Side-chain swaps in a minibinder against methionine sulfoxide reductase MsrB

The surface that the binder covered on peptide methionine sulfoxide reductase MsrB consisted mostly of loops, with a few side chains rising from strands. It mixed aromatic and aliphatic patches with charged groups and exposed backbone. All structures and outcomes described here were computed predictions for the interface, and none was measured.

The target had the sequence: MSVSASGYELTPLTPSQVEEMSADLSAEERRVLLDHGTEHPFCGTLLDNKKEGVYHCRLCDLPLFSSNSKFDSGTGWPSFFQPYDKEHIRYIEDTSLGMTRTEIRCPRCDSHLGHVFPDGPPPTGQRYCLNSIAMVFRDQ

The starting binder, 64 residues long, was: QTERQTRSALMYLLYYLAQKDPDFDPNSPEHKKEQVKRAMEMYEYYHGVKPAEKYIEELLKLLQ

Here is the predicted structure of the unmutated complex.
Amino acid sequence: MSVSASGYELTPLTPSQVEEMSADLSAEERRVLLDHGTEHPFCGTLLDNKKEGVYHCRLCDLPLFSSNSKFDSGTGWPSFFQPYDKEHIRYIEDTSLGMTRTEIRCPRCDSHLGHVFPDGPPPTGQRYCLNSIAMVFRDQ
Amino acid sequence: QTERQTRSALMYLLYYLAQKDPDFDPNSPEHKKEQVKRAMEMYEYYHGVKPAEKYIEELLKLLQ
Repeated sequence: MSVSASGYELTPLTPSQVEEMSADLSAEERRVLLDHGTEHPFCGTLLDNKKEGVYHCRLCDLPLFSSNSKFDSGTGWPSFFQPYDKEHIRYIEDTSLGMTRTEIRCPRCDSHLGHVFPDGPPPTGQRYCLNSIAMVFRDQ
Repeated sequence: QTERQTRSALMYLLYYLAQKDPDFDPNSPEHKKEQVKRAMEMYEYYHGVKPAEKYIEELLKLLQ
């Protein structure tokens, strides 16, 4: 059993578990989470969310980002300068489409979340760029 | 919108547009030029201002 430093289970879900959990996803949710789609710019419901709380993976509910890390990137997609827990993000090099980028996924369910770039603000210099539809916000 | 914000927005618009185009060829100079043009136009649509032309060459370099 794999547990993150912040106390969350990280054991990867099986394909059967993912299929079972994804049964109630909308077509657009499936396109983004499972088929690596990108939501339309400025359409995401969490883009302008200013509430304090935590952004969780839509499929498996792993906490991904705190509101404390959210910033206005000017891009049309929600942006964060660091994850809730670095162990809650899986990083994959993506050279598709003639560009080198780092894809980010949920480590439990392998859902596509977005990308991370080295063009972010202090303190980390990183910009995690997320699809709103990949996350569920939980205020606290 | 700062220069950092503009570059970030244009870069992700390039990615978004290329991903949605099933015929995009990352090895075609013509396809690259067209996608940069579209990203600049889409930026102008959403932000209400035309991005500086200096970004054209920067975006083409990203598409190596």

The binder's first helix supplied most of the contacts, reaching from the target's Asp72 and Asp119, past Trp77, to His36 and Leu97. Its second helix lay against the target's Pro41 and Phe42. Each design was made by swapping residues in the best binder so far, the incumbent, and was compared with it.

Tyr15Glu and Gln19Glu together produced looser predicted binding than the starting binder, which remained the incumbent. On the first helix, Tyr15 had rested against the target's Leu97, Met99, Arg101 and His115, while Gln19 had hydrogen-bonded to His36 and Thr38. The variant could not be placed reliably, so the loss of these contacts was only a possible cause.

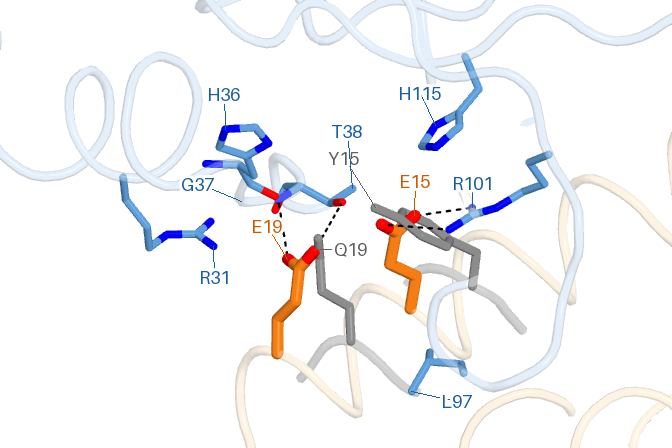
Tyr15Glu and Gln19Glu, with old side chains gray, new ones orange, and target residues including His36, Thr38, Leu97 and Arg101 blue. In every panel, a dashed line is a polar contact in that particular model; some don't hold up in repeat predictions, and the text doesn't count them.

Engineered into the incumbent, Ala9Tyr and Tyr16Ala greatly loosened predicted binding. Ala9 had touched the target's Thr75, and Tyr16 had lain among Thr38, His40, Pro41 and Trp77. No dependable pose emerged, but crowding at the first site and a cavity at the second were both plausible.

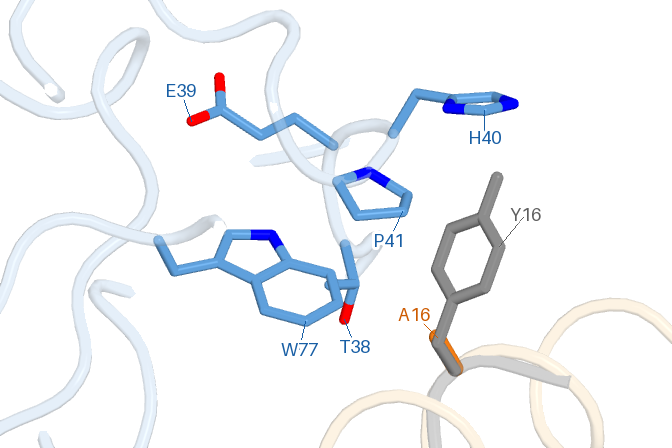
Tyr16Ala laid onto the earlier design's pose, beside target Thr38, His40, Pro41 and Trp77.

For Tyr16Thr with Tyr46Trp, computed affinity was sharply down. Threonine probably could not span the patch that Tyr16 had covered, and tryptophan added bulk where the second helix met the target's Pro41 and Phe42. The new contacts were uncertain, although both designs lacking the Tyr16 ring had now fared badly.

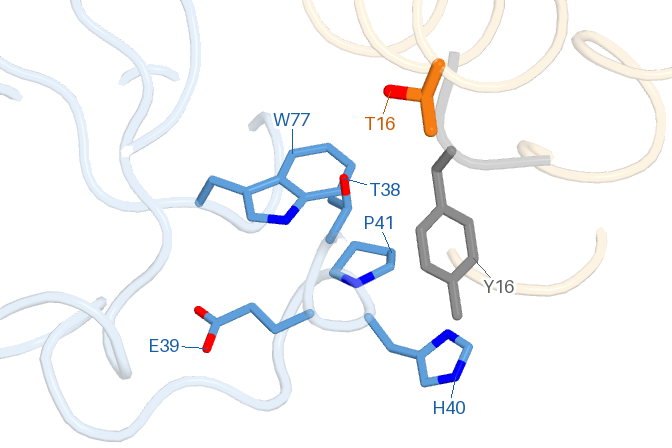
Tyr16Thr beside target Thr38, His40, Pro41 and Trp77.

With Ser8Tyr and Ala18Ile, the binder was expected to bind less strongly. Ser8 had hydrogen-bonded to the target's Asp119 and Arg127, a polar site where a large ring might fit poorly, and Ala18 had touched Leu97. The model gave no trustworthy placement, and the two effects could not be separated.

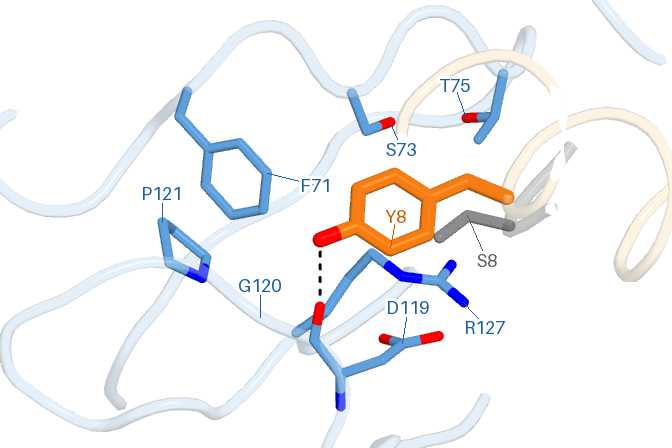
Ser8Tyr among target Ser73, Asp119 and Arg127.

Tyr12Asp, compared with the incumbent, produced far tighter predicted binding and was carried forward. In the middle of the first helix, tyrosine had contacted the target's Trp77, Phe117 and Cys129 and hydrogen-bonded to His115. Aspartate instead sat against Thr75 and Trp77 and formed a salt bridge with Arg127, which lost its hydrogen bond to the binder's Ser8. A short polar group able to engage the arginine apparently suited this site better than a bulky ring.

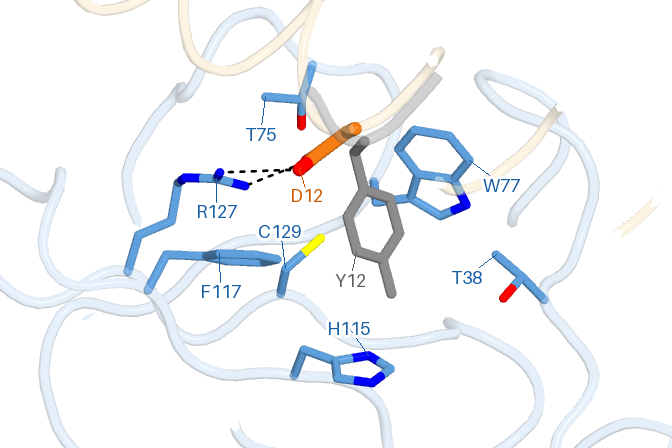
Tyr12Asp among target Thr75, Trp77, His115, Phe117 and Arg127.

Introduced into this new incumbent, Gln5His and Ala9Thr greatly weakened modelled binding. Histidine kept glutamine's contacts with the target's Asp72 backbone and Ser73, and threonine added a hydrogen bond to the Gly74 backbone. Nearby, however, binder Gln1 stopped packing against Gly74 and binder Arg4 lost a bond to the target's Gly120 backbone, suggesting that the start of the helix had been disturbed.

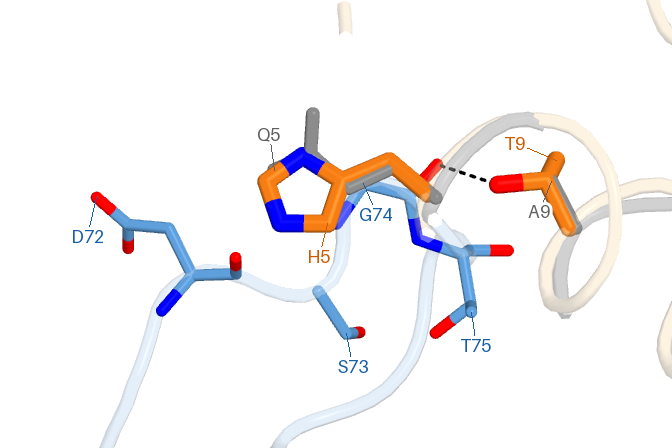
Gln5His and Ala9Thr along target Asp72, Ser73, Gly74 and Thr75.

Ser8Gln with Met11Tyr sent predicted affinity far down. Glutamine still reached the target's Asp119, now through its backbone, but tyrosine found no stable partner where methionine had lain against Phe117. Binder Gln5 also lost its bond to the target's Asp72 backbone, so the cost may have been spread along the helix.

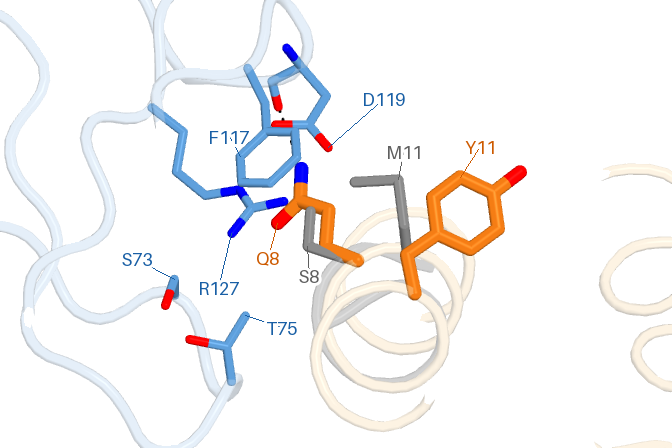
Ser8Gln and Met11Tyr near target Phe117, Asp119 and Arg127.

Carrying Ala9Leu and Leu63Glu, the binder was predicted to bind much less strongly. Leu9 reached the target's Phe42 as well as Thr75, but binder Leu13 came away from Trp77. On the third helix, Glu63 only grazed the target's Met99, which leucine had covered. Either wedging by the larger residue or the weakened nonpolar contact could have been responsible.

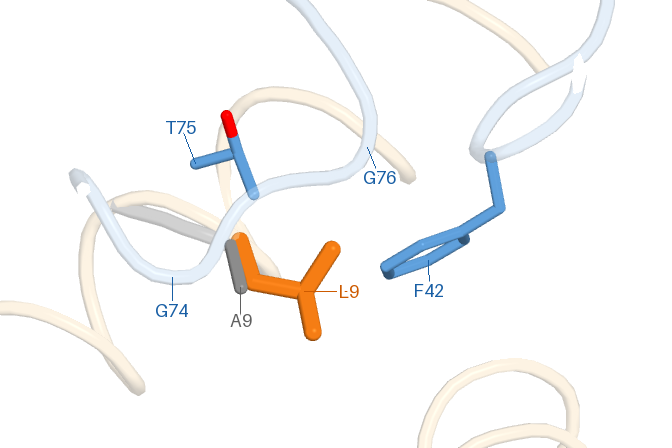
Ala9Leu beside target Phe42, Gly74 and Thr75.

Gln1Tyr alone produced far looser predicted binding than the incumbent. Both residues lay against the target's Gly74, but only glutamine hydrogen-bonded to its backbone. Glycine leaves its backbone unusually accessible, and a polar partner at the binder's tip seemed to be valuable there.

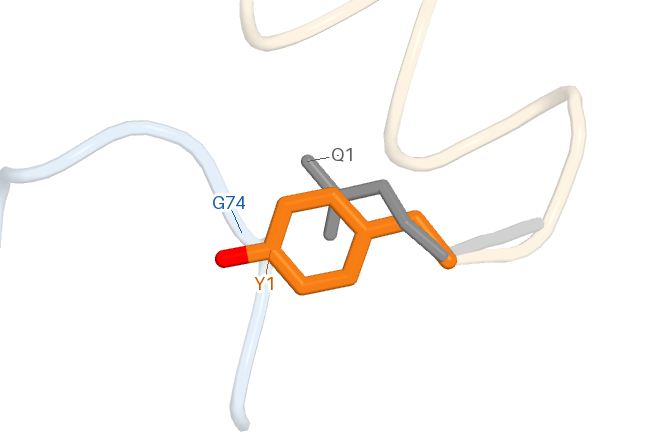
Gln1Tyr beside target Gly74.

Built into the incumbent, Tyr46Phe preserved predicted binding and was not retained. The ring stayed on the target's Pro41 and Phe42 and also met His40, so the hydroxyl appeared dispensable. The bond from binder Arg4 to target Gly120 disappeared here too, which argued against its loss alone explaining earlier declines.

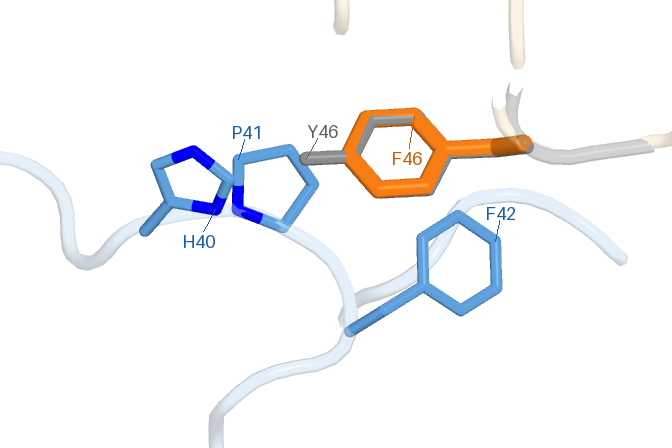
Tyr46Phe against target His40, Pro41 and Phe42.

For Asp12Glu with Gln19Arg, computed affinity was down. Glutamate kept the salt bridge to the target's Arg127 and extended to Phe117 and Cys129, while binder Leu13 lost contact with Trp77. Arginine gave up glutamine's bonds to target Thr38 and brought a positive charge close to Arg101. Repulsion was a reasonable explanation, though the longer acid may have contributed.

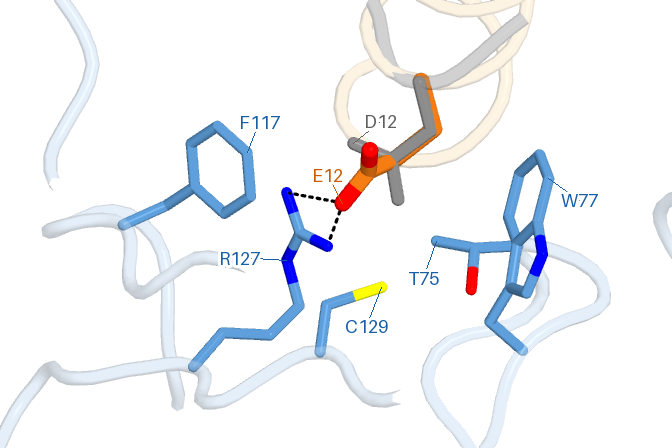
Asp12Glu among target Thr75, Trp77, Phe117, Arg127 and Cys129.

With Gln5Lys and Gln19Glu, the binder was expected to bind about as strongly, and the incumbent stood. Lysine kept the backbone bond to the target's Asp72 and added a salt bridge to it, while glutamate paired with Arg101 but lost the backbone bonds to His36 and Thr38. Charges pay a price for shedding water, which, together with the lost bonds, may have cancelled any gain.

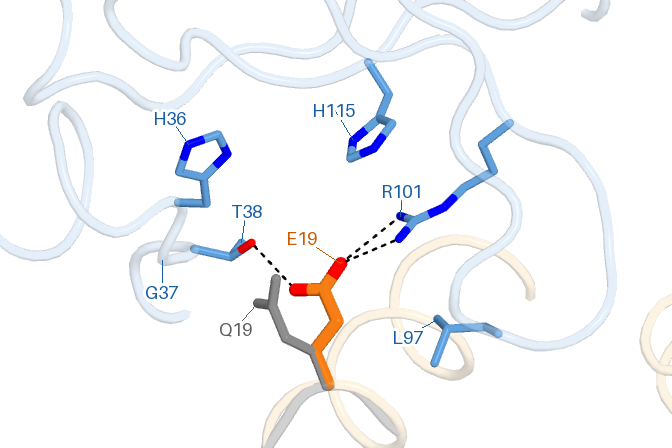
Gln19Glu near target His36, Thr38 and Arg101.

Leu13Tyr and Tyr46Leu produced tighter predicted binding than the incumbent, and both were carried forward. Tyr13 retained leucine's contacts with the target's Pro41 and Trp77 and reached Thr75, hydrogen-bonding to its backbone. Leu46 still covered Pro41 and Phe42, and binder His47 joined it on Phe42. The new hydrogen bond offered a likely reason, but neither swap was tested alone.

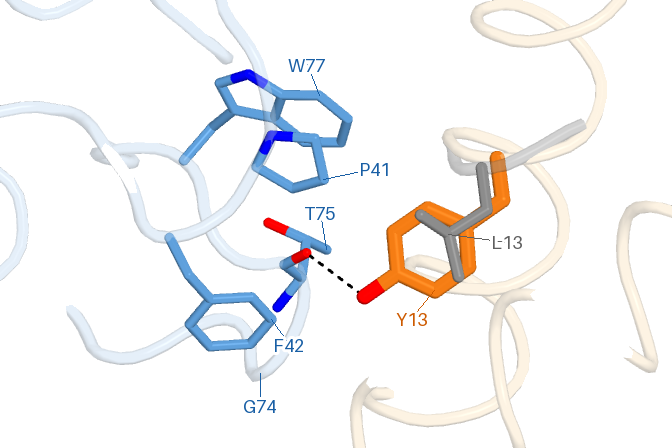
Leu13Tyr among target Pro41, Thr75 and Trp77.

Engineered into that design, Gln5Thr and Ser8Pro greatly loosened modelled binding. Threonine lost the bond to the target's Asp72 backbone, proline lost the bonds that serine made in this incumbent to Asp119 and Arg127, and binder Gln1 left Gly74. Proline lacks a backbone amide hydrogen and may also have distorted the helix.

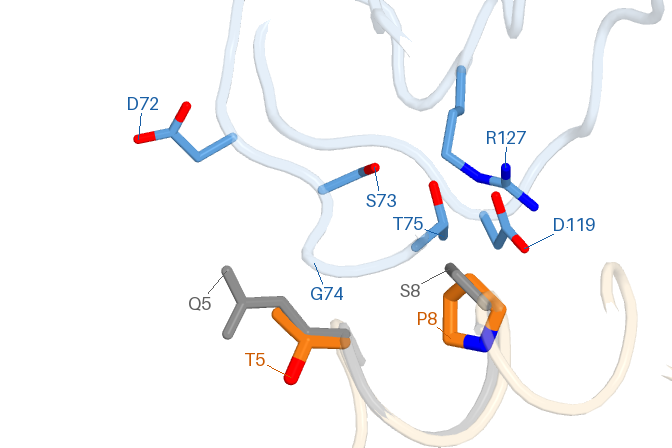
Ser8Pro and Gln5Thr near target Asp72, Ser73, Asp119 and Arg127.

For Met42Lys, predicted affinity was essentially flat, and the swap was not kept. Methionine on the second helix had rested on the target's Pro41, which lysine merely brushed, while binder Tyr16 gained a hydrogen bond to target His40. The methionine contact was presumably either minor or compensated.

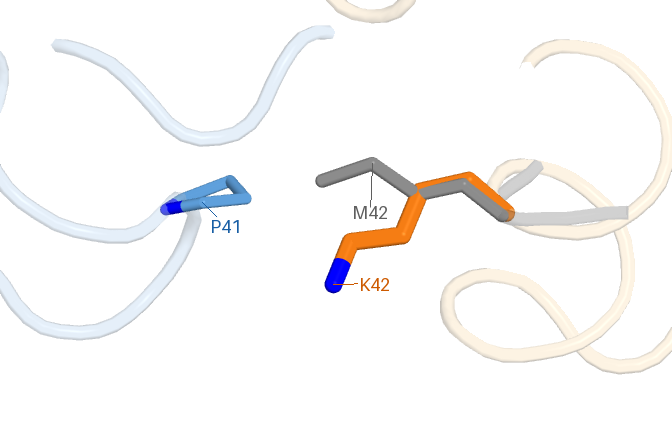
Met42Lys beside target Pro41.

Given Gln5Lys and Ser8Tyr, the binder was predicted to hold the target less strongly. Lysine again formed a salt bridge with the target's Asp72, this time without the backbone bond. Tyrosine exchanged serine's hydrogen bonds for one to the Asp119 backbone, and binder Gln1 lost its hold on Gly74. Because Lys5 had been tolerated in another pairing, suspicion fell mainly on Tyr8.

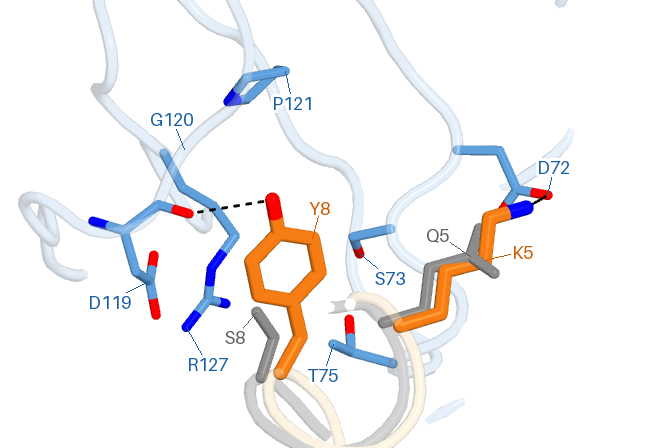
Ser8Tyr and Gln5Lys near target Asp72, Ser73, Asp119 and Arg127.

Ala18Ile and Phe24Tyr together produced tighter computed binding, and this design became the incumbent. Isoleucine extended alanine's contact with the target's Leu97 to Met99, whereas binder loop residue 24 only skimmed Leu97 with either ring. Binder Gln19 also switched a hydrogen bond from target Thr38 to Arg101. Fuller coverage of the nonpolar patch probably helped, which would imply that Ile18 had earlier been outweighed by its partner, Ser8Tyr.

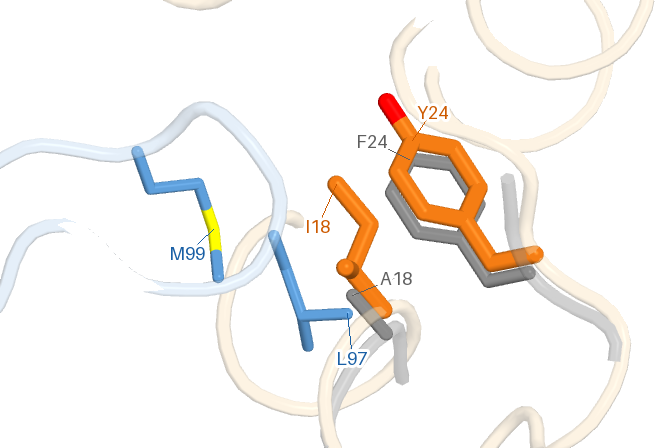
Ala18Ile and Phe24Tyr beside target Leu97 and Met99.

Placed in the incumbent, Gln5Asp and His47Phe greatly weakened predicted binding. Phenylalanine kept histidine's contact with the target's Phe42, but aspartate lost the Asp72 backbone bond and scarcely reached Ser73 and Gly74. Binder Gln1, Ser8 and Asp12 also lost packing. A short acid near the target's acidic Asp72 seemed the likelier cause.

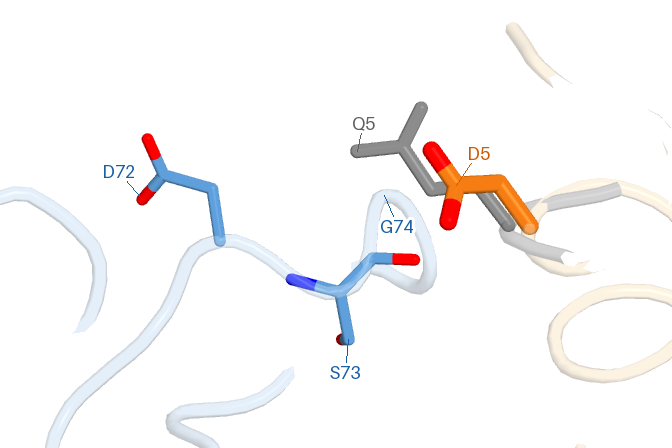
Gln5Asp beside target Asp72, Ser73 and Gly74.

Asp12Asn left computed affinity about level, and aspartate was retained. Asparagine stayed against the target's Trp77, lost contact with Thr75, and replaced the salt bridge to Arg127 with a hydrogen bond. The earlier gain at this position therefore seemed to depend more on a small polar partner for the arginine than on charge itself.

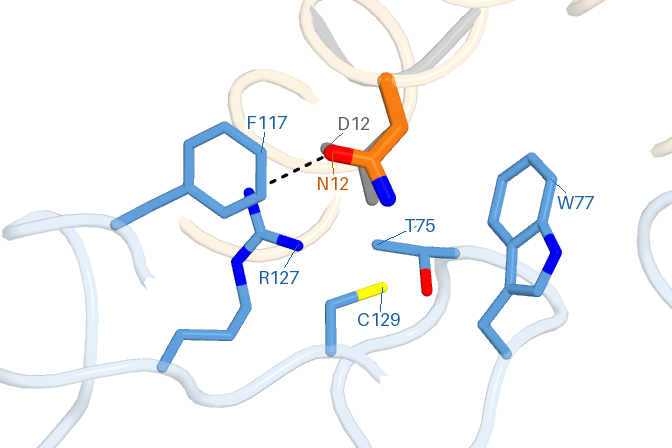
Asp12Asn among target Thr75, Trp77 and Arg127.

The best design overall carried Tyr12Asp, Leu13Tyr, Ala18Ile, Phe24Tyr and Tyr46Leu, and was predicted to bind far more tightly than the start, with a confidently modelled interface. Its sequence was: QTERQTRSALMDYLYYLIQKDPDYDPNSPEHKKEQVKRAMEMYEYLHGVKPAEKYIEELLKLLQ

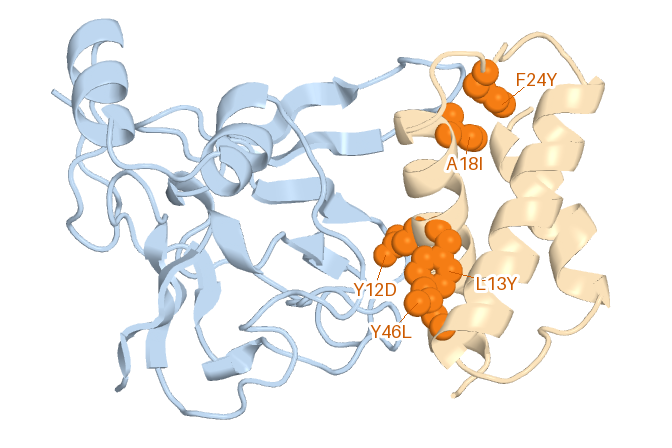
The whole final complex, with the target pale blue, the binder pale orange, and side chains that differ from the start as orange spheres.

Taken together, the predictions favored an interface carried by the binder's first helix. The clearest preference was for a short polar residue at position 12, aspartate or asparagine, facing the target's Trp77 and Arg127. Another single swap supported glutamine over tyrosine at position 1, against the target's Gly74 backbone. Paired swaps suggested, less firmly, glutamine or lysine at binder position 5, small residues at 8 and 9, methionine at 11, tyrosines at 13, 15 and 16, isoleucine at 18 against the target's Leu97 and Met99, and glutamine at 19. The second helix was more permissive, accepting lysine at 42 and phenylalanine or leucine at 46.

The predictions disfavored designs that put bulk at binder positions 8, 9 or 12, placed proline in the first helix, removed the rings at 15 or 16, or set like charges beside the target's Asp72 or Arg101. Added contacts and salt bridges did not by themselves ensure tighter predicted binding, and the favored designs all kept their hydrogen bonds to the target's backbone at Asp72 and Gly74.